Researcher: The target is the phosphatidylglycerol/phosphatidylinositol transfer protein from Agaricales.

Target sequence: MKFIPTIIAILSLLGATNAQRSFIGNPQDGATVTGGRRTVVQVVRPDSLQGSTEVGIVIGLQSCPITNPFPCAPPNEQVGTILYKGKYKPKLHEQPGRPYQNFTVTIPDADYFVGRAQLSVVRFHLIGAGPSPVLELNNITLNVV

Starting minibinder: QKKLELIELFQVFVEQLRENYKFKNSKDFIKVLRKAYVKFNKKFGKKSPFEALEEVIEEVIKELQ

The two are predicted to dock like this:
């Protein structure tokens, strides 16, 4: 039932899973980008009551041409060519609860990357009293021209 | 090629950790890092590379606290 009790439970579950997990807000999955040009990678971290310590972020690009009968390599195995490495300090903007940081990266201008490519973002942060390291992986597919 | 990329990632993450996490016993960092390189190499090919990276990084944190 989409009345108050059901909607609250569904929204709470979705909110809990989204509140801690970062995601790539730009580019969109399947977006076209041009080799040799700059592209903005937006990494969003929704607000959460659970604290964490940001350590760093890596953004990589891996060629995975459509002629390969298998999907792109899982991001937990490799990130390809590193396009960015540095700190992650998301800030609030217009939308409450949606802090983010934009990273301007240059798409490699090489034939190797033309076609289907996987953009990976690895967010390195620490959680808990240990603290425990987490390499949080997000990826999208790009069409590189 | 894959192993070299993962060694590069290991170096990036360890440097990020050193820059952004305050260890109680920083004088042992080079010694701990050398041990971590050996452990990472032993884990390579036996489990997911990022699982191996997380495990080795966790051991670095534990040894330097």
């Amino acid at each position: 039932m989409k009345f108050i009790p059901t909607i609250i439970a569904i929204l709470s579950l979705l909110g809990a899973t989204n509140a801690q997990r970062s995601f790539i807000g730009n580019p969109q999955d399947g977006a076209t980008v041009t080799g040799g040009r700059r592209t903005v990678v937006q990494v969003v971290r929704p607000d959460s009551l659970q604290g964490s310590t940001e350590v760093g972020i890596v953004i990589g690009l891996q060629s995975c041409p459509i002629t390969n009968p298998f999907p792109c390599a899982p991001p937990n195995e490799q990130v390809g060519t590193i396009l960015y490495k540095g700190k992650y300090k998301p800030k609030l903007h217009e939308q409450p609860g949606r802090p983010y940081q934009n990273f301007t990266v240059t798409i490699p201008d090489a034939d190797y990357f033309v076609g289907r490519a996987q953009l990976s973002v690895v967010r390195f942060h620490l959680i808990g009293a240990g603290p425990s390291p987490v390499l949080e992986l997000n990826n999208i597919t790009l069409n590189v021209v | 090629q894959k192993k070299l990329e993962l060694i590069e990632l290991f170096q990036v993450f360890v440097e990020q950790l050193r820059e952004n996490y305050k260890f109680k016993n920083s004088k042992d960092f080079i010694k701990v890092l050398r041990k971590a390189y050996v452990k990472f190499n032993k884990k390579f090919g036996k489990k997911s590379p990022f699982e191996a990276l997380e495990e080795v990084i966790e051991e670095v944190i534990k040894e330097l606290q």

Modeller: Every structure and outcome here comes from a computer prediction, and none is measured in the laboratory.

Researcher: What does K2E+L17D do to the starting binder?

Modeller: Computed binding goes down sharply. Binder K2 forms a salt bridge with target E77, and L17 rests against target F124. The variant has no reliable pose, but plausibly one mutation turns attraction into repulsion while the other puts a charge against an oily ring.

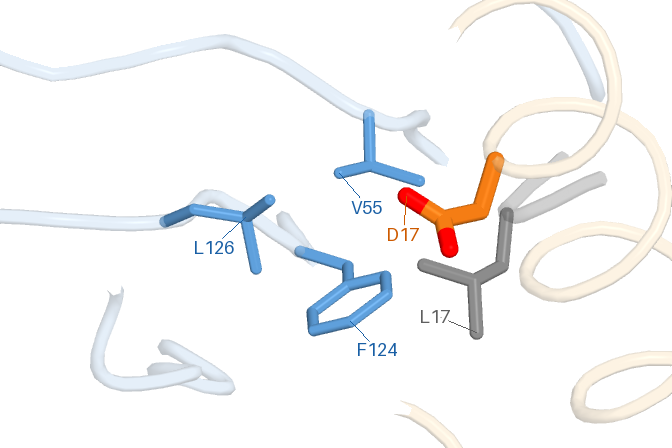
Binder L17D is shown near target V55, F124 and L126, with the old side chain gray, the new one orange and target residues blue. In every panel, a dashed line is a polar contact in that particular model; some don't hold up in repeat predictions, and the text doesn't count them.

Researcher: What about E5T+Y21V+F50W?

Modeller: There is a large drop in computed binding. Binder V21 keeps the contact with target L126 and adds V55, while W50 adds target L135. T5 loses only a glancing touch on target Q78, so the contacts don't explain the drop.

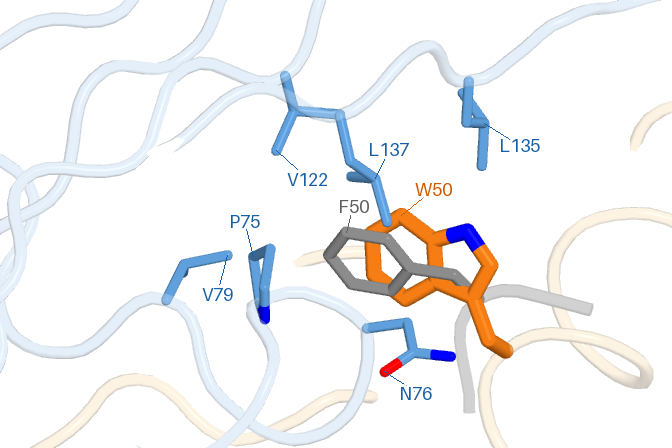
Binder F50W is shown with target N76, V122, L135 and L137.

Researcher: And F13H+E54D?

Modeller: Computed binding falls steeply, and the binder cannot be placed with confidence. Originally, F13 sits among target V58, V122, F124 and L135, and binder E54 hydrogen-bonds to the backbone of target L135. Histidine may be too polar for that patch, and aspartate too short for that bond.

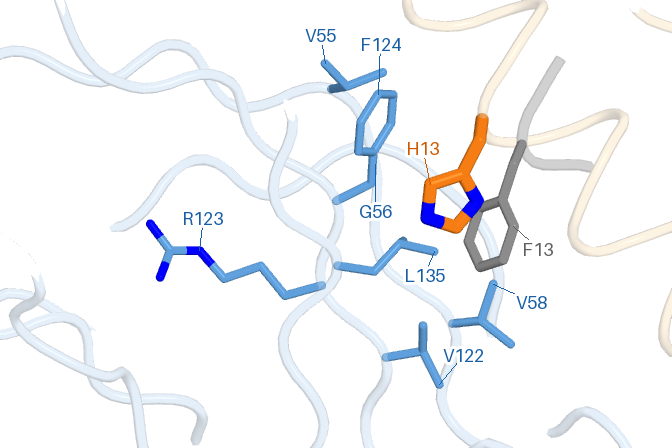
Binder F13H appears among target V58, V122, F124 and L135.

Researcher: How does Q16Y+F50L+Q65V fare?

Modeller: It takes computed binding far down. Binder Q16 hydrogen-bonds to the target backbone at I57 and G86, whereas tyrosine lies against target T53, V55 and L126. L50 loses target V122, and V65 loses the bond to target G130. The pose shifts and binder L9, V12 and F13 shed contacts, suggesting a poorer fit along the first helix.

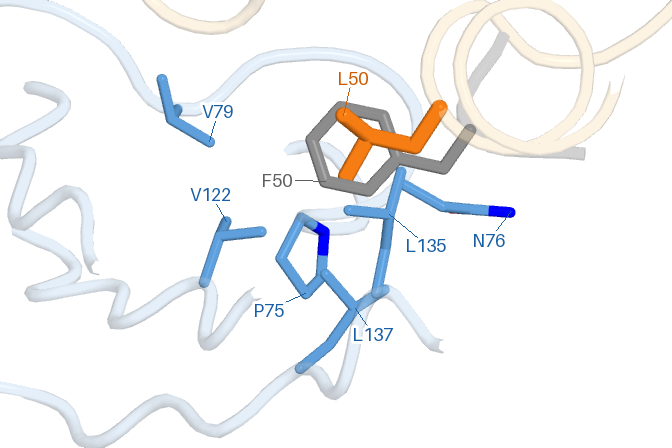
Binder F50L is drawn beside target N76, V122 and L137.

Researcher: What happens with K2L+F13V+L17W?

Modeller: Computed binding goes down heavily, with no dependable pose to inspect. Leucine cannot keep the salt bridge to target E77. Valine may underfill the space binder F13 occupies, and tryptophan may crowd target F124.

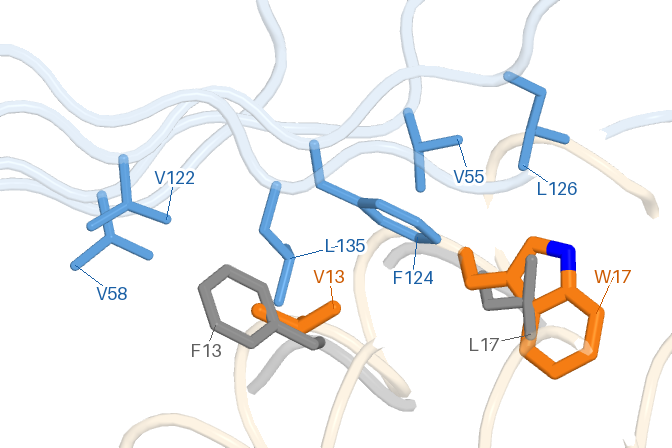
Binder F13V and L17W are shown with target V58, V122 and F124.

Researcher: And S26D+F50Q+I57L?

Modeller: Computed binding goes down. Binder position 26 has no lasting target contact either way. Q50 trades contact with target V122 for a hydrogen bond to the L135 backbone, and binder L57 also reaches L135. Lost hydrophobic packing may contribute, but the trial doesn't isolate it.

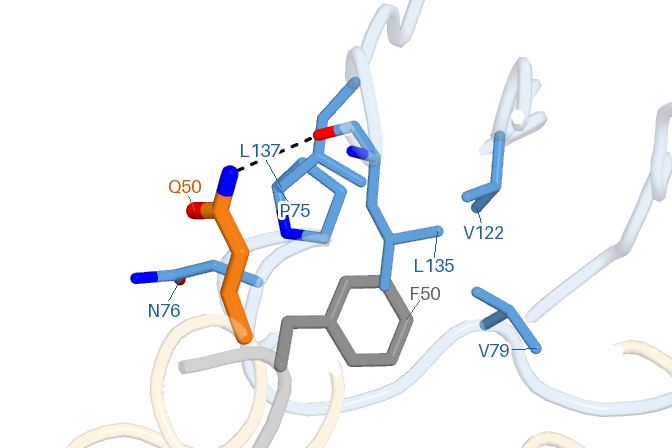
Binder F50Q appears beside target N76, V122, L135 and L137.

Researcher: What does E5D+F13L+F50E give?

Modeller: A large fall in computed binding. No trustworthy pose emerges. Binder E5 only grazes target Q78, but both phenylalanines touch the hydrophobic surface around target V122, so removing the rings together may leave too little to hold the binder there.

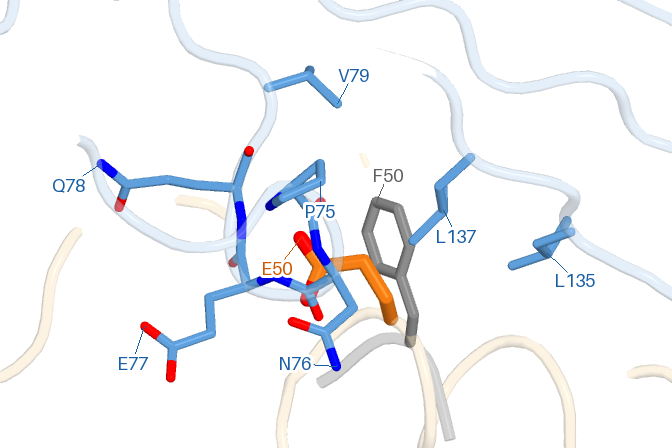
Binder F50E, laid onto the earlier design's pose, is shown near target N76, E77 and L137.

Researcher: How about Q16Y+Y21F+I61L?

Modeller: This sends computed binding down. Binder Y16 again gives up glutamine's hydrogen bonds, F21 leaves target L126, and L61 takes up L126 in place of target P131 and P133. The pose shifts, separating binder F13 from target V58 and V122, which is probably part of the cost.

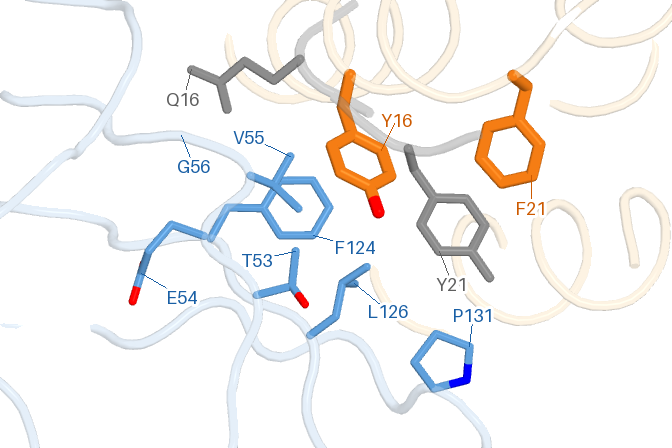
Binder Q16Y and Y21F are drawn with target T53, V55 and L126.

Researcher: And K2L+E54A?

Modeller: Computed binding drops a long way. Binder L2 touches target Q78 but forfeits the E77 salt bridge. A54 still meets target L135, yet loses the backbone hydrogen bond and the contact with V134. Apparently neither replacement offers enough packing to cover those losses.

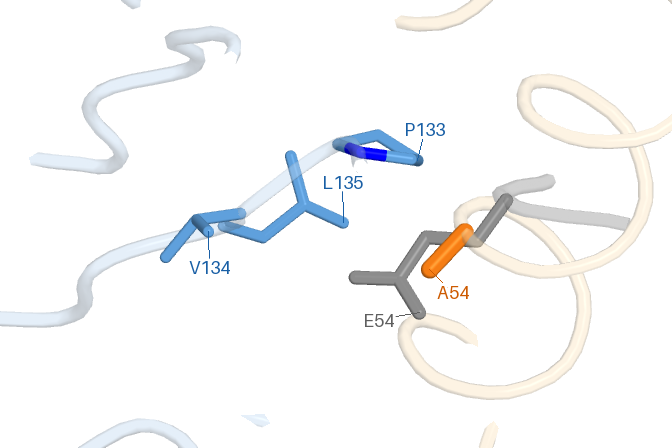
Binder E54A is shown against target P133, V134 and L135.

Researcher: What comes of V12F+Y21L+I61T?

Modeller: Computed binding is much lower. Binder F12 extends beyond target K85 to G56, V58 and G86, but L21 only brushes target L126, and T61 hardly reaches target P131 and P133. Binder Q16 and N20 also lose hydrogen bonds to the target backbone. These losses may outweigh whatever the new ring offers.

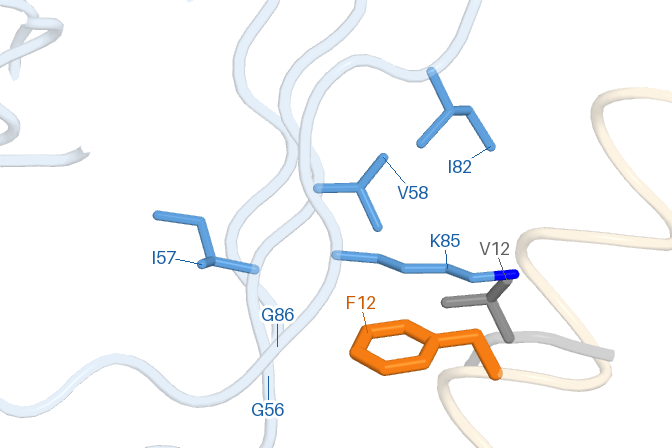
Binder V12F appears with target G56, V58, K85 and G86.

Researcher: What about L6W+V12F+I57L?

Modeller: Computed binding goes up, and this becomes the working design. Where binder L6 merely grazes target E77, tryptophan spreads across the loop from N76 to V79 and hydrogen-bonds to the E77 backbone. F12 again covers target G56, V58, K85 and G86, where glycines leave room for a flat ring. L57 keeps target F124 but loses P133. The added aromatic packing is a likely cause, though no mutation is tested alone.

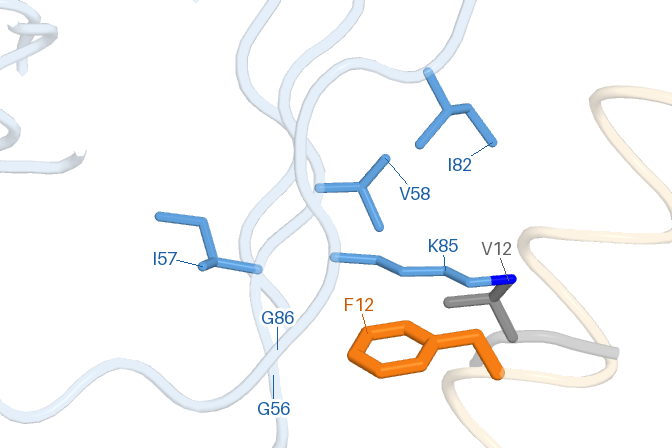
Binder V12F is drawn near target G56, V58, I82 and K85.

Researcher: From there, what does W6Y+L17Q+L57W do?

Modeller: It brings computed binding down sharply. Binder Y6 retains only E77 of the target loop, and Q17 keeps target V55 but loses F124. W57 adds target L126 and P133, seemingly too little to compensate.

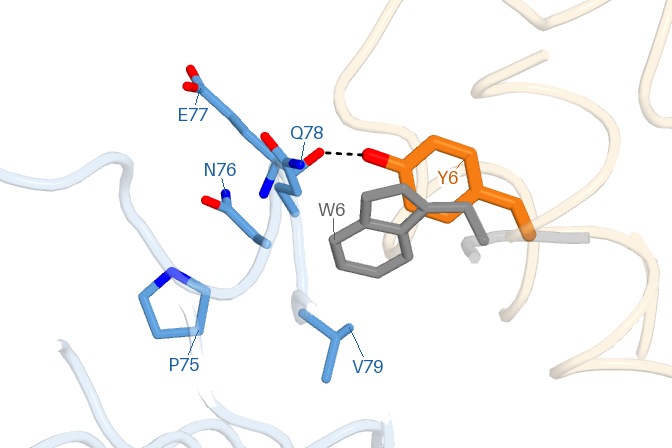
Binder W6Y is shown along target N76, E77, Q78 and V79.

Researcher: And L17Y+Y21K+L53W?

Modeller: Computed binding plunges, and the pose becomes uncertain. In the working design, L17 touches target V55 and F124, Y21 meets target L126 and P131, and L53 rests on target L135. Larger rings may not fit where the leucines sit, and lysine brings charge to a nonpolar patch.

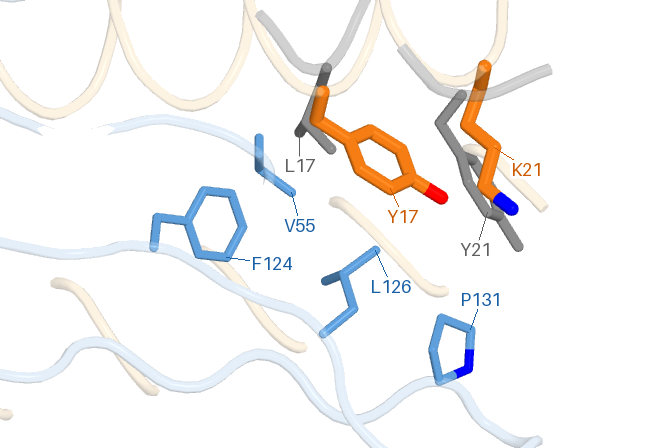
Binder L17Y and Y21K appear with target V55, F124, L126 and P131.

Researcher: How does N20V+F50E turn out?

Modeller: Computed binding rises, so both mutations join the working design. Binder N20 scarcely reaches the target, whereas valine settles against target V55, a reasonable hydrophobic match. E50 preserves the backbone-to-backbone hydrogen bond with target N76 and still touches L135 and L137. Binder L17 also gains target L126, and binder E54 regains its bond to target L135. A ring at position 50 thus appears dispensable in this design, although either mutation could drive the gain.

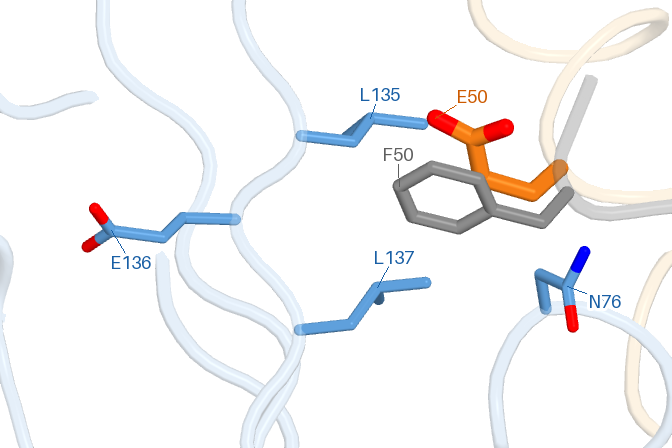
Binder F50E is drawn beside target N76, L135, E136 and L137.

Researcher: What happens with E5H+F13Y+Q16L?

Modeller: Computed binding goes far down. Locally, contacts grow: binder H5 adds target T81, Y13 hydrogen-bonds to the backbone of target V122, and L16 adds target K87. Elsewhere, L17 loses target V55, Y21 loses target L126, and E50 loses its bond to target N76. Accommodating the new side chains may loosen the rest of the interface.

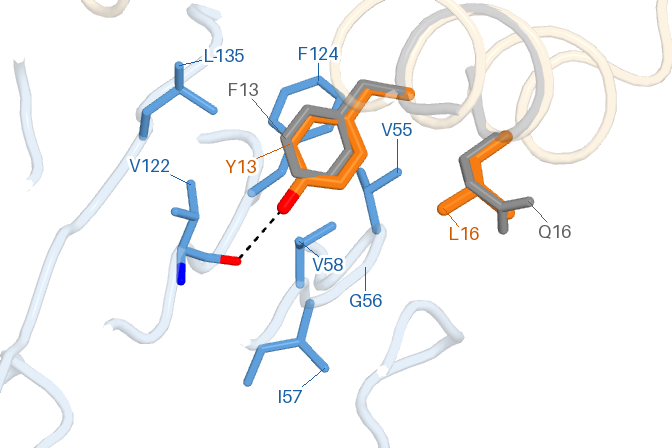
Binder F13Y and Q16L are shown with target V55, V58, V122 and F124.

Researcher: And K2N+E5V+E54F?

Modeller: Computed binding goes up, and the working design takes all three. Binder N2 swaps the salt bridge for a hydrogen bond to the backbone of target E77 and touches Q78. V5 gives up its bond to target G80 but lies against G80 and I82. F54 replaces a hydrogen bond with packing along target P133, V134 and L135. Comparison with K2L+E54A suggests that these polar contacts can go when something substantial replaces them.

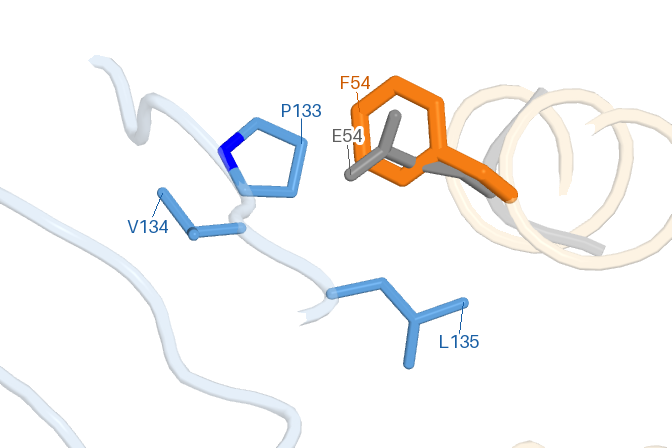
Binder E54F appears against target P133, V134 and L135.

Researcher: What does F13I+L17M do to that design?

Modeller: It lowers computed binding greatly. Binder F13 contacts target G56, V58, V122 and F124, and isoleucine keeps only F124. M17 retains leucine's partners, target V55 and F124, so the missing ring is the likelier cause.

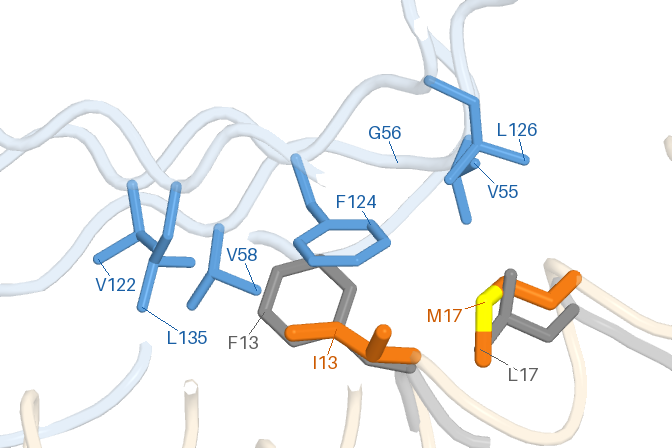
Binder F13I and L17M are drawn among target V55, V58, V122 and F124.

Researcher: How about V5Q+L9F+L17F?

Modeller: Computed binding goes down steeply. Binder Q5 hydrogen-bonds to the backbone of target G80, but F9 loses target V122, and F17 leaves target V55 and F124 for L126. W6 also loses target V79. The rings may be too bulky for sites that accommodate leucine.

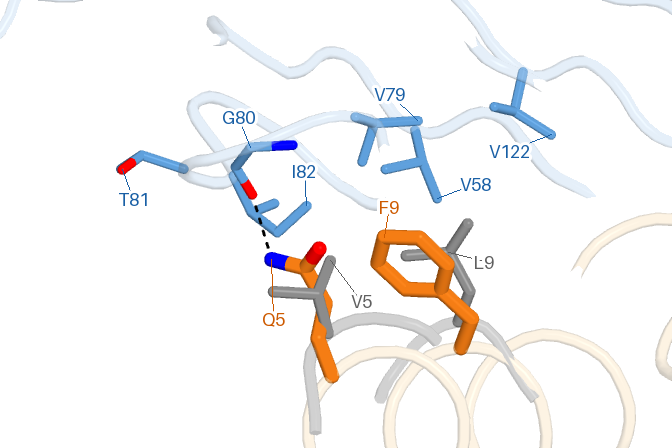
Binder L9F and V5Q are shown with target V58, V79, G80 and I82.

Researcher: And F13Y+Q16R+L53F?

Modeller: Computed binding declines. Binder Y13 hydrogen-bonds to the target backbone at G56 and V122, and R16 does so at V55, while F53 stays on target L135. However, arginine puts positive charge near target K87, and binder L9 and V20 lose target V122 and V55 respectively. Repulsion and lost packing may outweigh the new bonds.

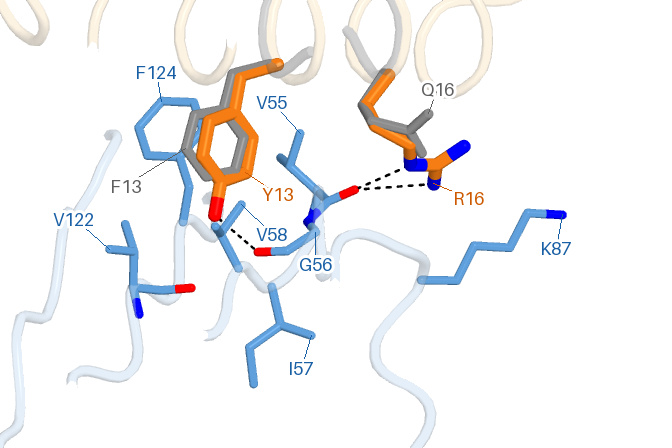
Binder F13Y and Q16R appear with target V55, G56, K87 and V122.

Researcher: Which design is best overall?

Modeller: The one carrying K2N+E5V+L6W+V12F+N20V+F50E+E54F+I57L. Its computed binding is far above the starting binder's, and its interface is predicted with confidence.

Final sequence: QNKLVWIELFQFFVEQLREVYKFKNSKDFIKVLRKAYVKFNKKFGKKSPEEALFEVLEEVIKELQ

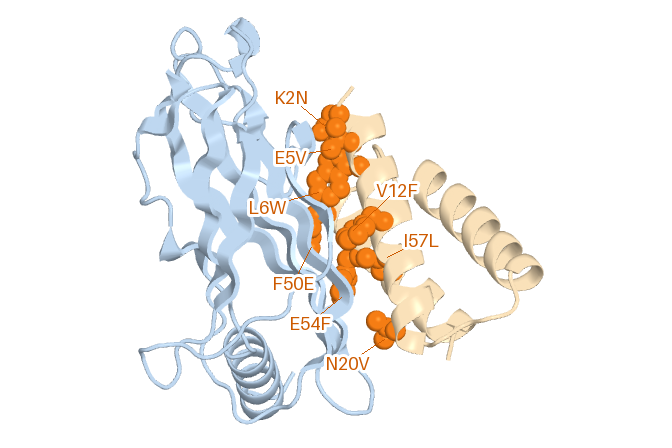
The final complex shows the target in pale blue and the binder in pale orange, with side chains that differ from the start as orange spheres.

Researcher: What does this target want from a binder?

Modeller: The predictions favor closely fitted hydrophobic side chains over the target's strands, with hydrogen bonds to the neighboring loop. Since mutations always come in groups, each position's preference is an inference.

On the binder's first helix, they favor phenylalanine at 13 against target V58, V122 and F124, flanked by leucines at 9 and 17. Tryptophan at 6 suits the target loop around E77, and phenylalanine at 12 covers target G56 and G86. Valines at 5 and 20 meet target I82 and V55, while Q16 and Y21 are worth keeping against target V55 and L126. At the edges, binder N2 bonds to the backbone of target E77, and binder E8 and E19 form salt bridges with target K85 and K87.

On the third helix, they favor nonpolar L53, F54, L57 and I61 over target F124 and the stretch from P131 to L135. Position 50 can carry glutamate, with its backbone bonded to target N76.

They argue against replacing binder F13 or L17, even with similar residues, against enlarging L9 or L53, and against positive charge near target K87. Extra hydrogen bonds are also a poor predicted trade when the surrounding packing loosens.